A lone tyrosine is the only aromatic residue in this site on a dinitrogenase iron-molybdenum cofactor biosynthesis protein. It sits on a short helix, and the site extends across a strand, several loops and a long helix rich in leucine and isoleucine.

The target sequence is: MKIAITAQGKDLKAPVDFRFGRCPYFVIVDTDSMEFEAYENPAMMAPGGAGIQAAQFVASLGVTHVLTGEVGPNAYPALMAAGIQVITGIQGTVEEVVKAFKEGRLASGMPLESISQENLNTLRERLERMKQELENLIERIKHLEEKK

The starting design, a 65-residue minibinder, is: PSESERERRRRKAAQTLELIRLVDAQKYFLRKVADSKDPEERKIYKKLYKQVAKRFKEAEAEYNQ

Predicted structure:
Amino acid sequence: MKIAITAQGKDLKAPVDFRFGRCPYFVIVDTDSMEFEAYENPAMMAPGGAGIQAAQFVASLGVTHVLTGEVGPNAYPALMAAGIQVITGIQGTVEEVVKAFKEGRLASGMPLESISQENLNTLRERLERMKQELENLIERIKHLEEKK
Amino acid sequence: PSESERERRRRKAAQTLELIRLVDAQKYFLRKVADSKDPEERKIYKKLYKQVAKRFKEAEAEYNQ
Repeated sequence: MKIAITAQGKDLKAPVDFRFGRCPYFVIVDTDSMEFEAYENPAMMAPGGAGIQAAQFVASLGVTHVLTGEVGPNAYPALMAAGIQVITGIQGTVEEVVKAFKEGRLASGMPLESISQENLNTLRERLERMKQELENLIERIKHLEEKK
Repeated sequence: PSESERERRRRKAAQTLELIRLVDAQKYFLRKVADSKDPEERKIYKKLYKQVAKRFKEAEAEYNQ
């Protein structure tokens, strides 16, 4: 699979960059072959919307995952829109992070090894509440558009 | 709980978290549509909302299998 790592340089020995939207480089690694390409981030100097622009750029490269230190409020939902999974809190070199990813030591979101039935029920209740909130928001926006 | 039940719970939790994230992303883009004063920005946010909504429907179909 292909993964994108935010990086301060152009190769596997480069330190990861903490930022997603304004990192200087994306290193794209094929985890099966370990072949890689580095791309300058076209959004690095954007006056605004860097997170959305960066997300659209990495999506165009066909990656399944983004590994980075932190993702801003614009970038995360844009990556979700593209069907890209996000792993945050990474440190070290690109090579070290790719190795940890391949070994299954990095995961998106909550650890799931010992989730209880009660914890699963709580997640389901949260989902249903959030779906209702979404329906309410959709209805309010339709109402506002009708008043135009 | 049995090994197959733990795996089922793990799978369901992962699917549920994905659905939660997709709902949150839809809400985020709809709020940007409502708050943006620039018509071109609104078009971008509407497009992103529609993409996330499609992803949600696909993920929800898998969840309900």

The binder's first helix makes most of the contacts, with support from its second. Mutations are always in the binder, and residues numbered above 65 always belong to the target. Every structure and every effect on binding described here comes from computation, with no experiment behind it. Each trial modifies the working design, the best so far, and is compared with it.

Q: The binder's P1 has no stable target contact, while L30 lies against the target's L137, I138 and I141. What do P1→S and L30→V do?

A: The predicted effect is neutral, so the starting design stays. S1 remains free, and V30 keeps L137 and I138 but loses I141. A smaller hydrophobic side chain appears sufficient here.

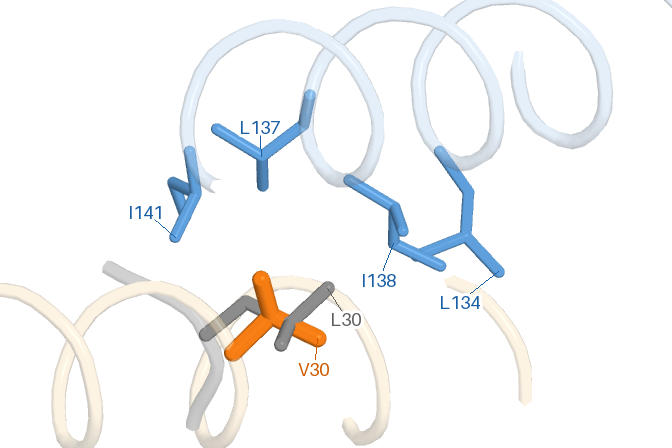
L30→V is shown with the old side chain in gray, the new one in orange, and the target's L134, L137, I138 and I141 in blue. Only one of the repeated predictions is pictured each time, with dashes for its possible hydrogen bonds; the description keeps to bonds found in a majority of the models.

Q: On the first helix, A14 grazes the target's L112, E18 grazes M80, and R21 rests on Y76 and M80. What follows from A14→S, E18→F and R21→Q?

A: The predicted effect is positive, and all three enter the working design. Q21 keeps Y76 and M80 and adds a hydrogen bond to the V86 backbone. F18 lies against Q85, while S14 brushes Q85 and L112. Engaging the target's strand probably helps, though no single mutation can take the credit.

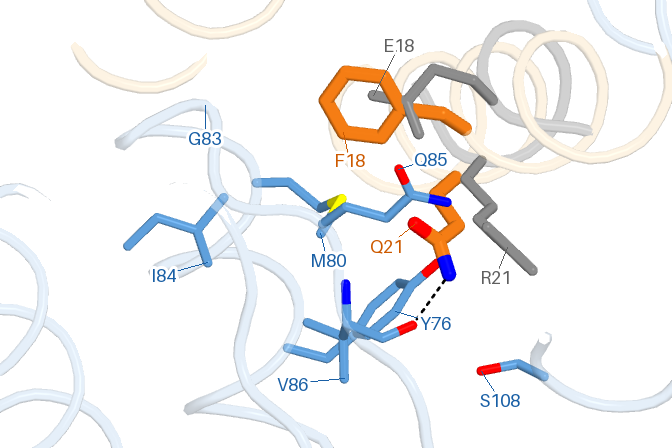
R21→Q and E18→F are shown with the target's Y76, M80, Q85 and V86.

Q: The binder's F29 sits against P77 on the target's short helix. How does F29→Y fare?

A: With a positive predicted effect, it is carried forward. Y29 still touches P77 and forms hydrogen bonds to the backbone of P77 and A78. The hydroxyl likely adds a polar anchor while preserving the ring's packing.

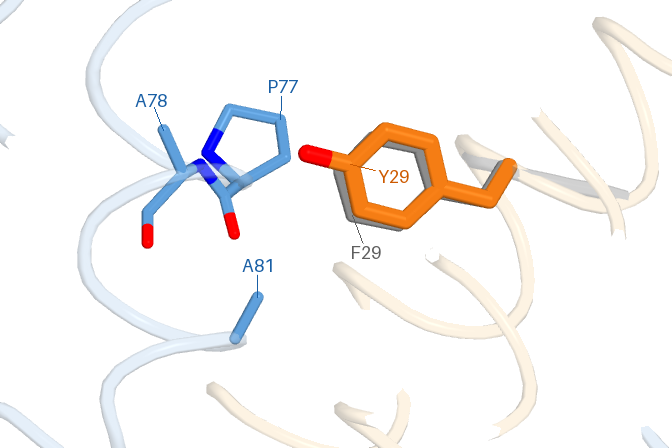
F29→Y appears beside the target's P77, A78 and A81.

Q: The binder's A13 lightly touches L112, I115, L120 and L123, S14 has a backbone hydrogen bond with Q85, and I20 meets R126, L127 and M130. What about A13→I, S14→L and I20→M?

A: Their predicted effect is negative, and they are dropped. I13 contacts M110, I115 and L120, L14 reaches G109, and M20 adds L123. However, the binder shifts, and F18 leaves I84 and Q85. The added bulk may push it off the strand.

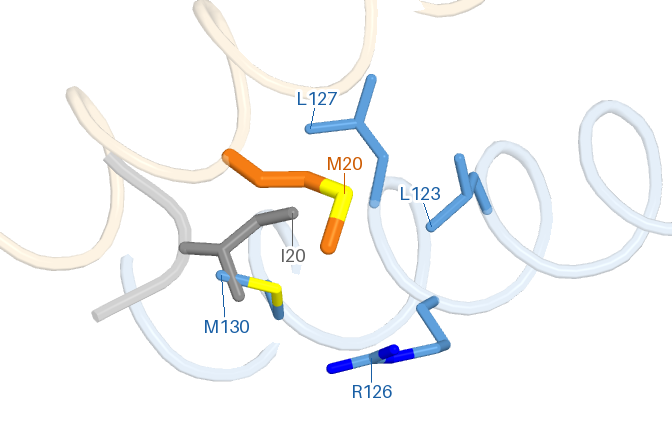
I20→M is drawn with the target's L123, R126, L127 and M130.

Q: The binder's Y28 touches P77 and hydrogen-bonds to N74. On the second helix, R55 touches G83 and hydrogen-bonds to the A81 backbone. What comes of Y28→K and R55→F?

A: The pair has a negative predicted effect and is set aside. K28 only skims Y76, while F55 covers A81, A82 and G83 without a hydrogen bond. Lost polar contacts or the loss of ring packing at P77 could be responsible.

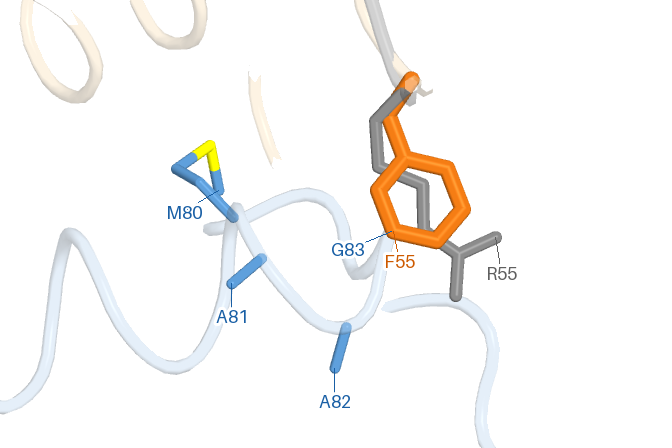
R55→F is shown against the target's M80, A81, A82 and G83.

Q: The binder's Q21 lies on Y76 and M80 and hydrogen-bonds to the V86 backbone. What does Q21→W do?

A: The predicted effect is negative, so glutamine stays. W21 finds no lasting contact, the binder moves, and S14 and F18 lose their hold on Q85. The large, rigid indole probably cannot fit where a slender amide reaches the backbone.

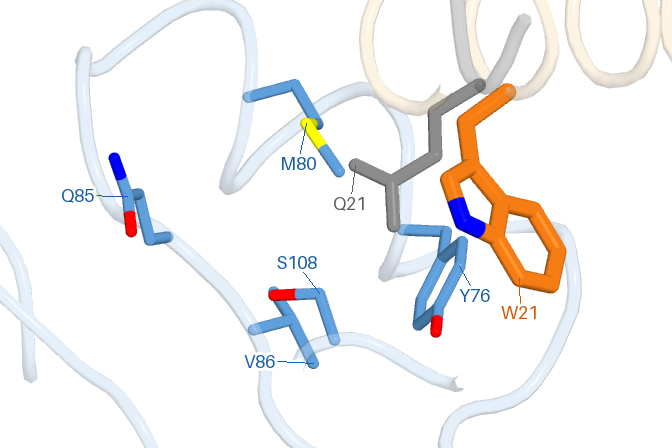
Q21→W appears with the target's Y76, M80, Q85 and V86.

Q: Early in the first helix, R10 contacts the target's loop residues G104 and L112 and hydrogen-bonds to the E113 backbone. What happens with R10→K?

A: Although the charge is conserved, the predicted effect is negative, and arginine stays. K10 touches L112 and forms a salt bridge with E113, but the backbone bond disappears, as do hydrogen bonds from Y28 to N74 and Y29 to P77. Arginine's longer reach and broad guanidinium group may suit this loop better.

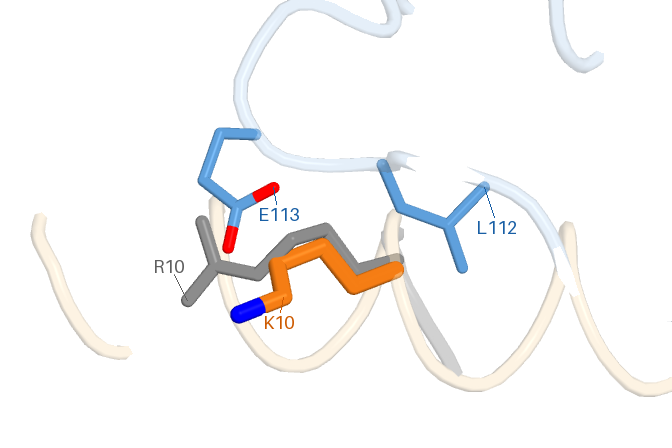
R10→K is shown near the target's L112 and E113, with the old binder overlaid on the new pose.

Q: The binder's L30 contacts L137, I138 and I141, while R55 touches G83 and hydrogen-bonds to the A81 backbone. How do L30→V and R55→H fare together?

A: Both join the working design, as the predicted effect is positive. V30 retains leucine's partners. H55 settles against A81, A82 and G83 and hydrogen-bonds to the backbone of A81 and G83. A compact polar ring plausibly suits the end of this target helix, though neither mutation is tested alone.

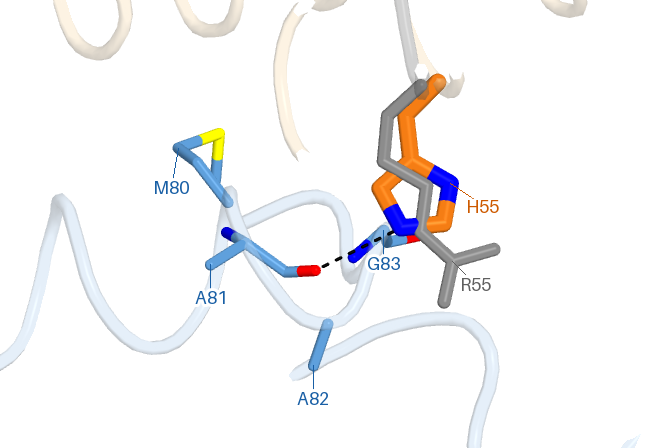
R55→H is drawn beside the target's M80, A81, A82 and G83.

Q: The binder's R9 lies along I115, S116 and Q117, A13 grazes the patch around I115, and V23 meets M130, K131 and L134. What results from R9→E, A13→R and V23→W?

A: The predicted effect is strongly negative, and none is kept. E9 and R13 make only glancing contacts. W23 hydrogen-bonds to the M130 backbone but loses K131, and the binder's T16 leaves L127. Crowding at 23 and new charges near hydrophobic residues are both possible causes.

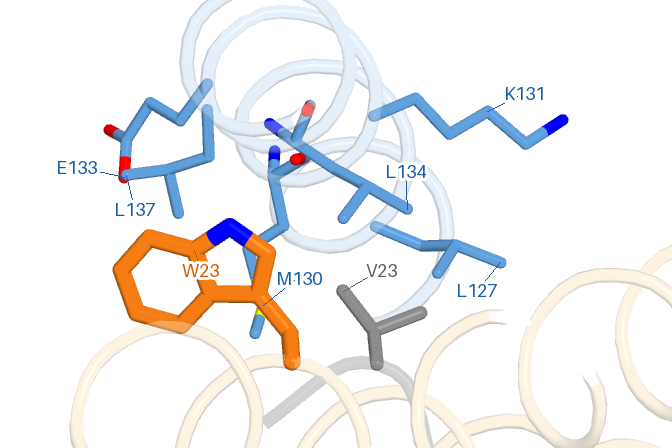
V23→W appears among the target's L127, M130, K131 and L134.

Q: The binder's R9 contacts I115, S116 and Q117, K27 forms a salt bridge with E133 and touches L134 and L137, and K46 has no stable partner. What do R9→I, K27→L and K46→F do?

A: Together they have a neutral predicted effect, leaving the working design unchanged. I9 adds L120, L27 touches E133 and L134 without the salt bridge, and F46 stays free. Extra hydrophobic contact may offset the lost charge pair.

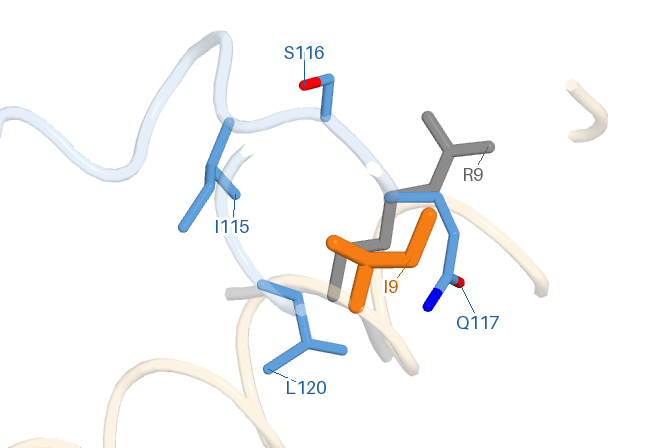
R9→I is shown with the target's I115, S116, Q117 and L120.

Q: The binder's E5 brushes Q117, R10 rests on L112, and Q51 brushes A81. What follows from E5→H, R10→H and Q51→Y?

A: A strongly negative predicted effect rules out the set. H5 has no lasting contact, H10 keeps L112 and hydrogen-bonds to its backbone, and Y51 leans on A81. F18 loses G83, but these changes hardly explain so large a drop. Losing R10 may contribute, given the lysine result.

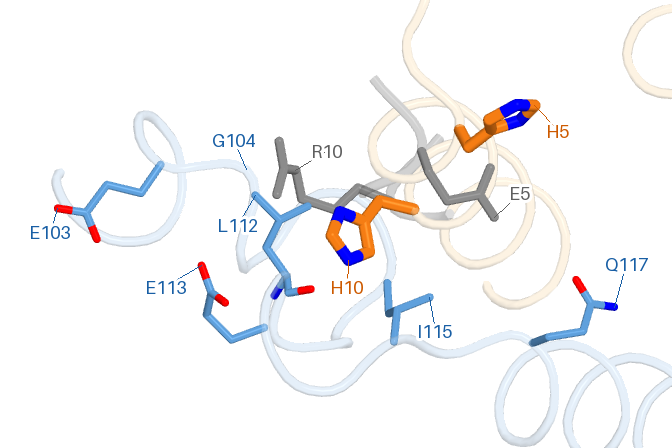
R10→H and E5→H are drawn with the target's L112, E113, I115 and Q117.

Q: The binder's Q26 touches L134 on the target's long helix. How does Q26→F fare?

A: Its predicted effect is strongly negative, so Q26 remains. F26 reaches both L134 and I138, but the binder's V23 loses K131 and V30 loses I138. The ring seems to gain its place at its neighbors' expense, disturbing the fit between the helices.

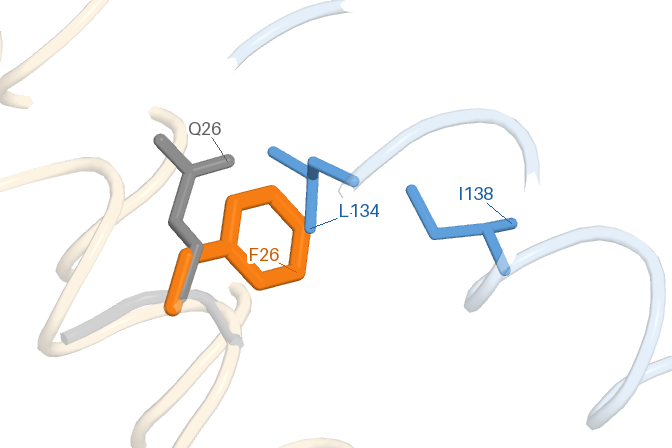
Q26→F appears beside the target's L134 and I138.

Q: The binder's E5 skims Q117, K12 lies on L120, and R31 lies on L137. What comes of E5→D, K12→L and R31→H?

A: The predicted effect is neutral, and they are not adopted. D5 has no stable contact, while L12 and H31 keep the same partners. The carbon chains of lysine and arginine probably already supply the packing these leucines need.

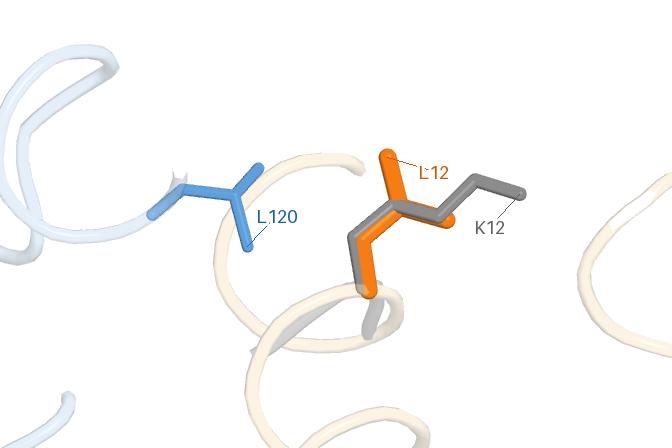
K12→L is shown next to the target's L120.

Q: In the working design, Y28 now simply rests on the target's P77. What does Y28→M do?

A: Tyrosine stays, since the predicted effect is neutral. M28 touches both Y76 and P77, suggesting that a flexible nonpolar chain can stand in for the ring.

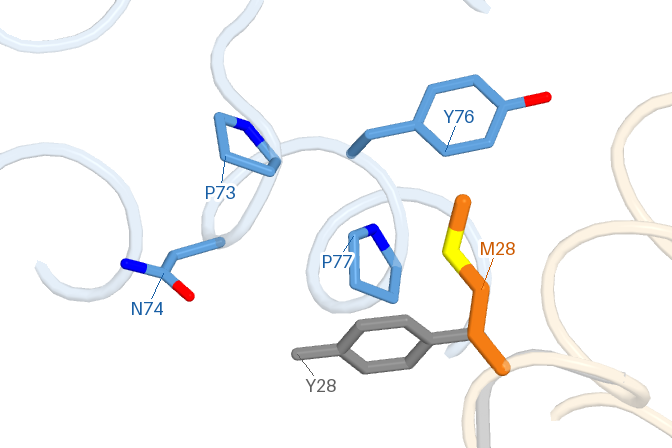
Y28→M is drawn with the target's P73, N74, Y76 and P77.

Q: Late in the first helix, A34 touches I141, while K46 on the second has no steady partner. What about A34→L and K46→F?

A: This pair is neutral in predicted effect and is not retained. L34 contacts R140 and I141, and F46 also reaches I141, but V30 loses I138. Added packing at the rim may merely balance that loss.

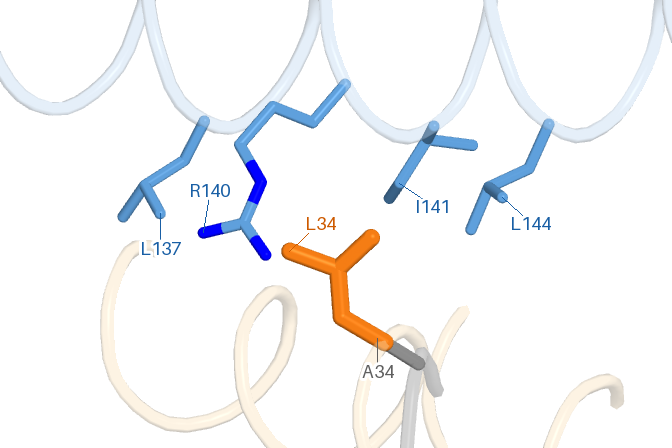
A34→L appears with the target's L137, R140, I141 and L144.

Q: The binder's L17 contacts the target's A107 and L123. What happens with L17→I?

A: The swap has a neutral predicted effect, and leucine remains. I17 keeps L123 and loses A107, so the latter contact seems dispensable.

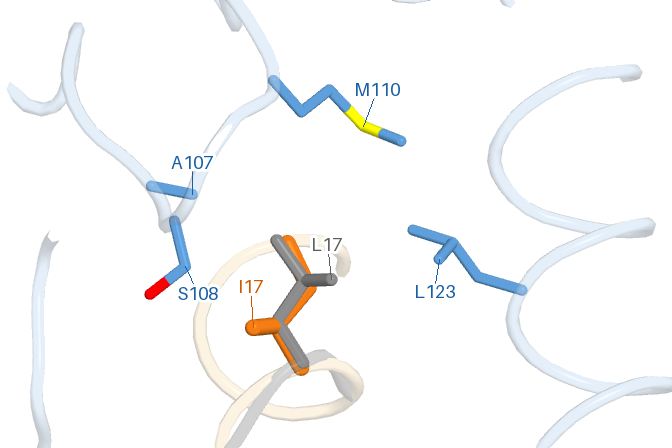
L17→I is shown among the target's A107, S108, M110 and L123.

Q: Within the first helix, A13 makes only light contact with L112, I115, L120 and L123. How does A13→P fare?

A: The predicted effect is negative, and alanine is retained. P13 sits more firmly on I115 and L120, so the contacts do not explain the result. Proline lacks the backbone NH that a helix uses for hydrogen bonding and may strain this one.

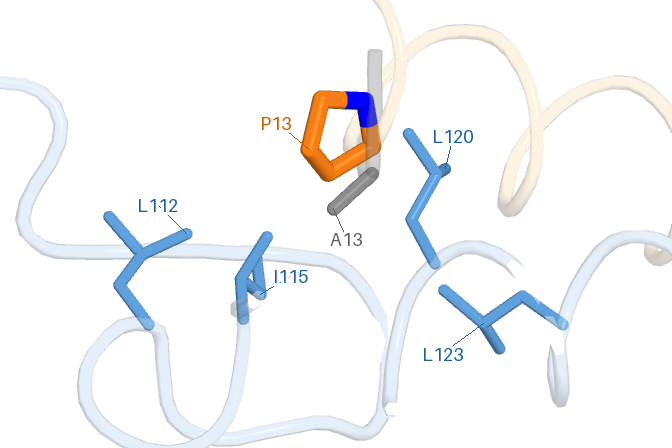
A13→P is drawn with the target's L112, I115, L120 and L123.

Q: The binder's Q21 engages Y76, M80 and the V86 backbone, V23 meets M130, K131 and L134, and K27 pairs with E133 while touching L134 and L137. What results from Q21→F, V23→A and K27→F?

A: The combination is discarded, with a strongly negative predicted effect. The binder shifts, F21 touches I87 instead, and S14 loses its hydrogen bonds to Q85. A23 keeps only M130, while F27 spreads over M130, E133, L134 and L137 without a salt bridge. The shift recalls Q21→W, but any of these mutations could contribute.

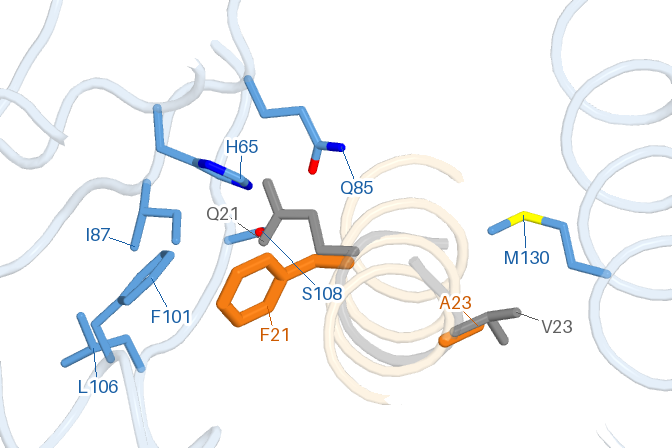
Q21→F and V23→A are shown with the target's Q85, I87 and M130, with the old binder overlaid on the new pose.

The best design carries A14→S, E18→F, R21→Q, F29→Y, L30→V and R55→H. Relative to the start, their combined predicted effect is strongly positive, and the interface is modelled with confidence.

Its sequence is: PSESERERRRRKASQTLFLIQLVDAQKYYVRKVADSKDPEERKIYKKLYKQVAKHFKEAEAEYNQ

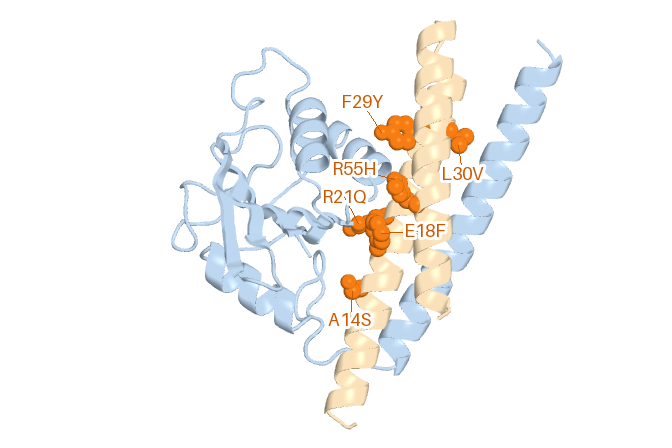
The whole final complex shows the target in pale blue, the binder in pale orange, and side chains that differ from the start as orange spheres.

The predictions favor a binder that pairs snug packing with hydrogen bonds to the target's backbone. Along the target's long helix, binder residues T16, L19, I20, V23, Q26 and V30 supply modestly sized, mostly nonpolar side chains to the face running from L123 to I141. The binder's K27 and E60 flank it with salt bridges to E133 and K131.

Around the target's short helix and strand, the favored side chains both pack and hydrogen-bond: glutamine at binder position 21 for V86, tyrosine at 29 for P77 and A78, and histidine at 55 for A81 and G83. Serine at 14 and phenylalanine at 18 accompany them at Q85. Near the L112 loop, the predictions favor arginine at 10 and alanine at 13.

Binder positions 17, 28 and 30 tolerate the nonpolar replacements tried, and extra hydrophobic bulk at the rim brings no predicted gain. The predictions argue against aromatic rings at 21 and 26, proline at 13, and combinations that pull the binder away from the target's strand.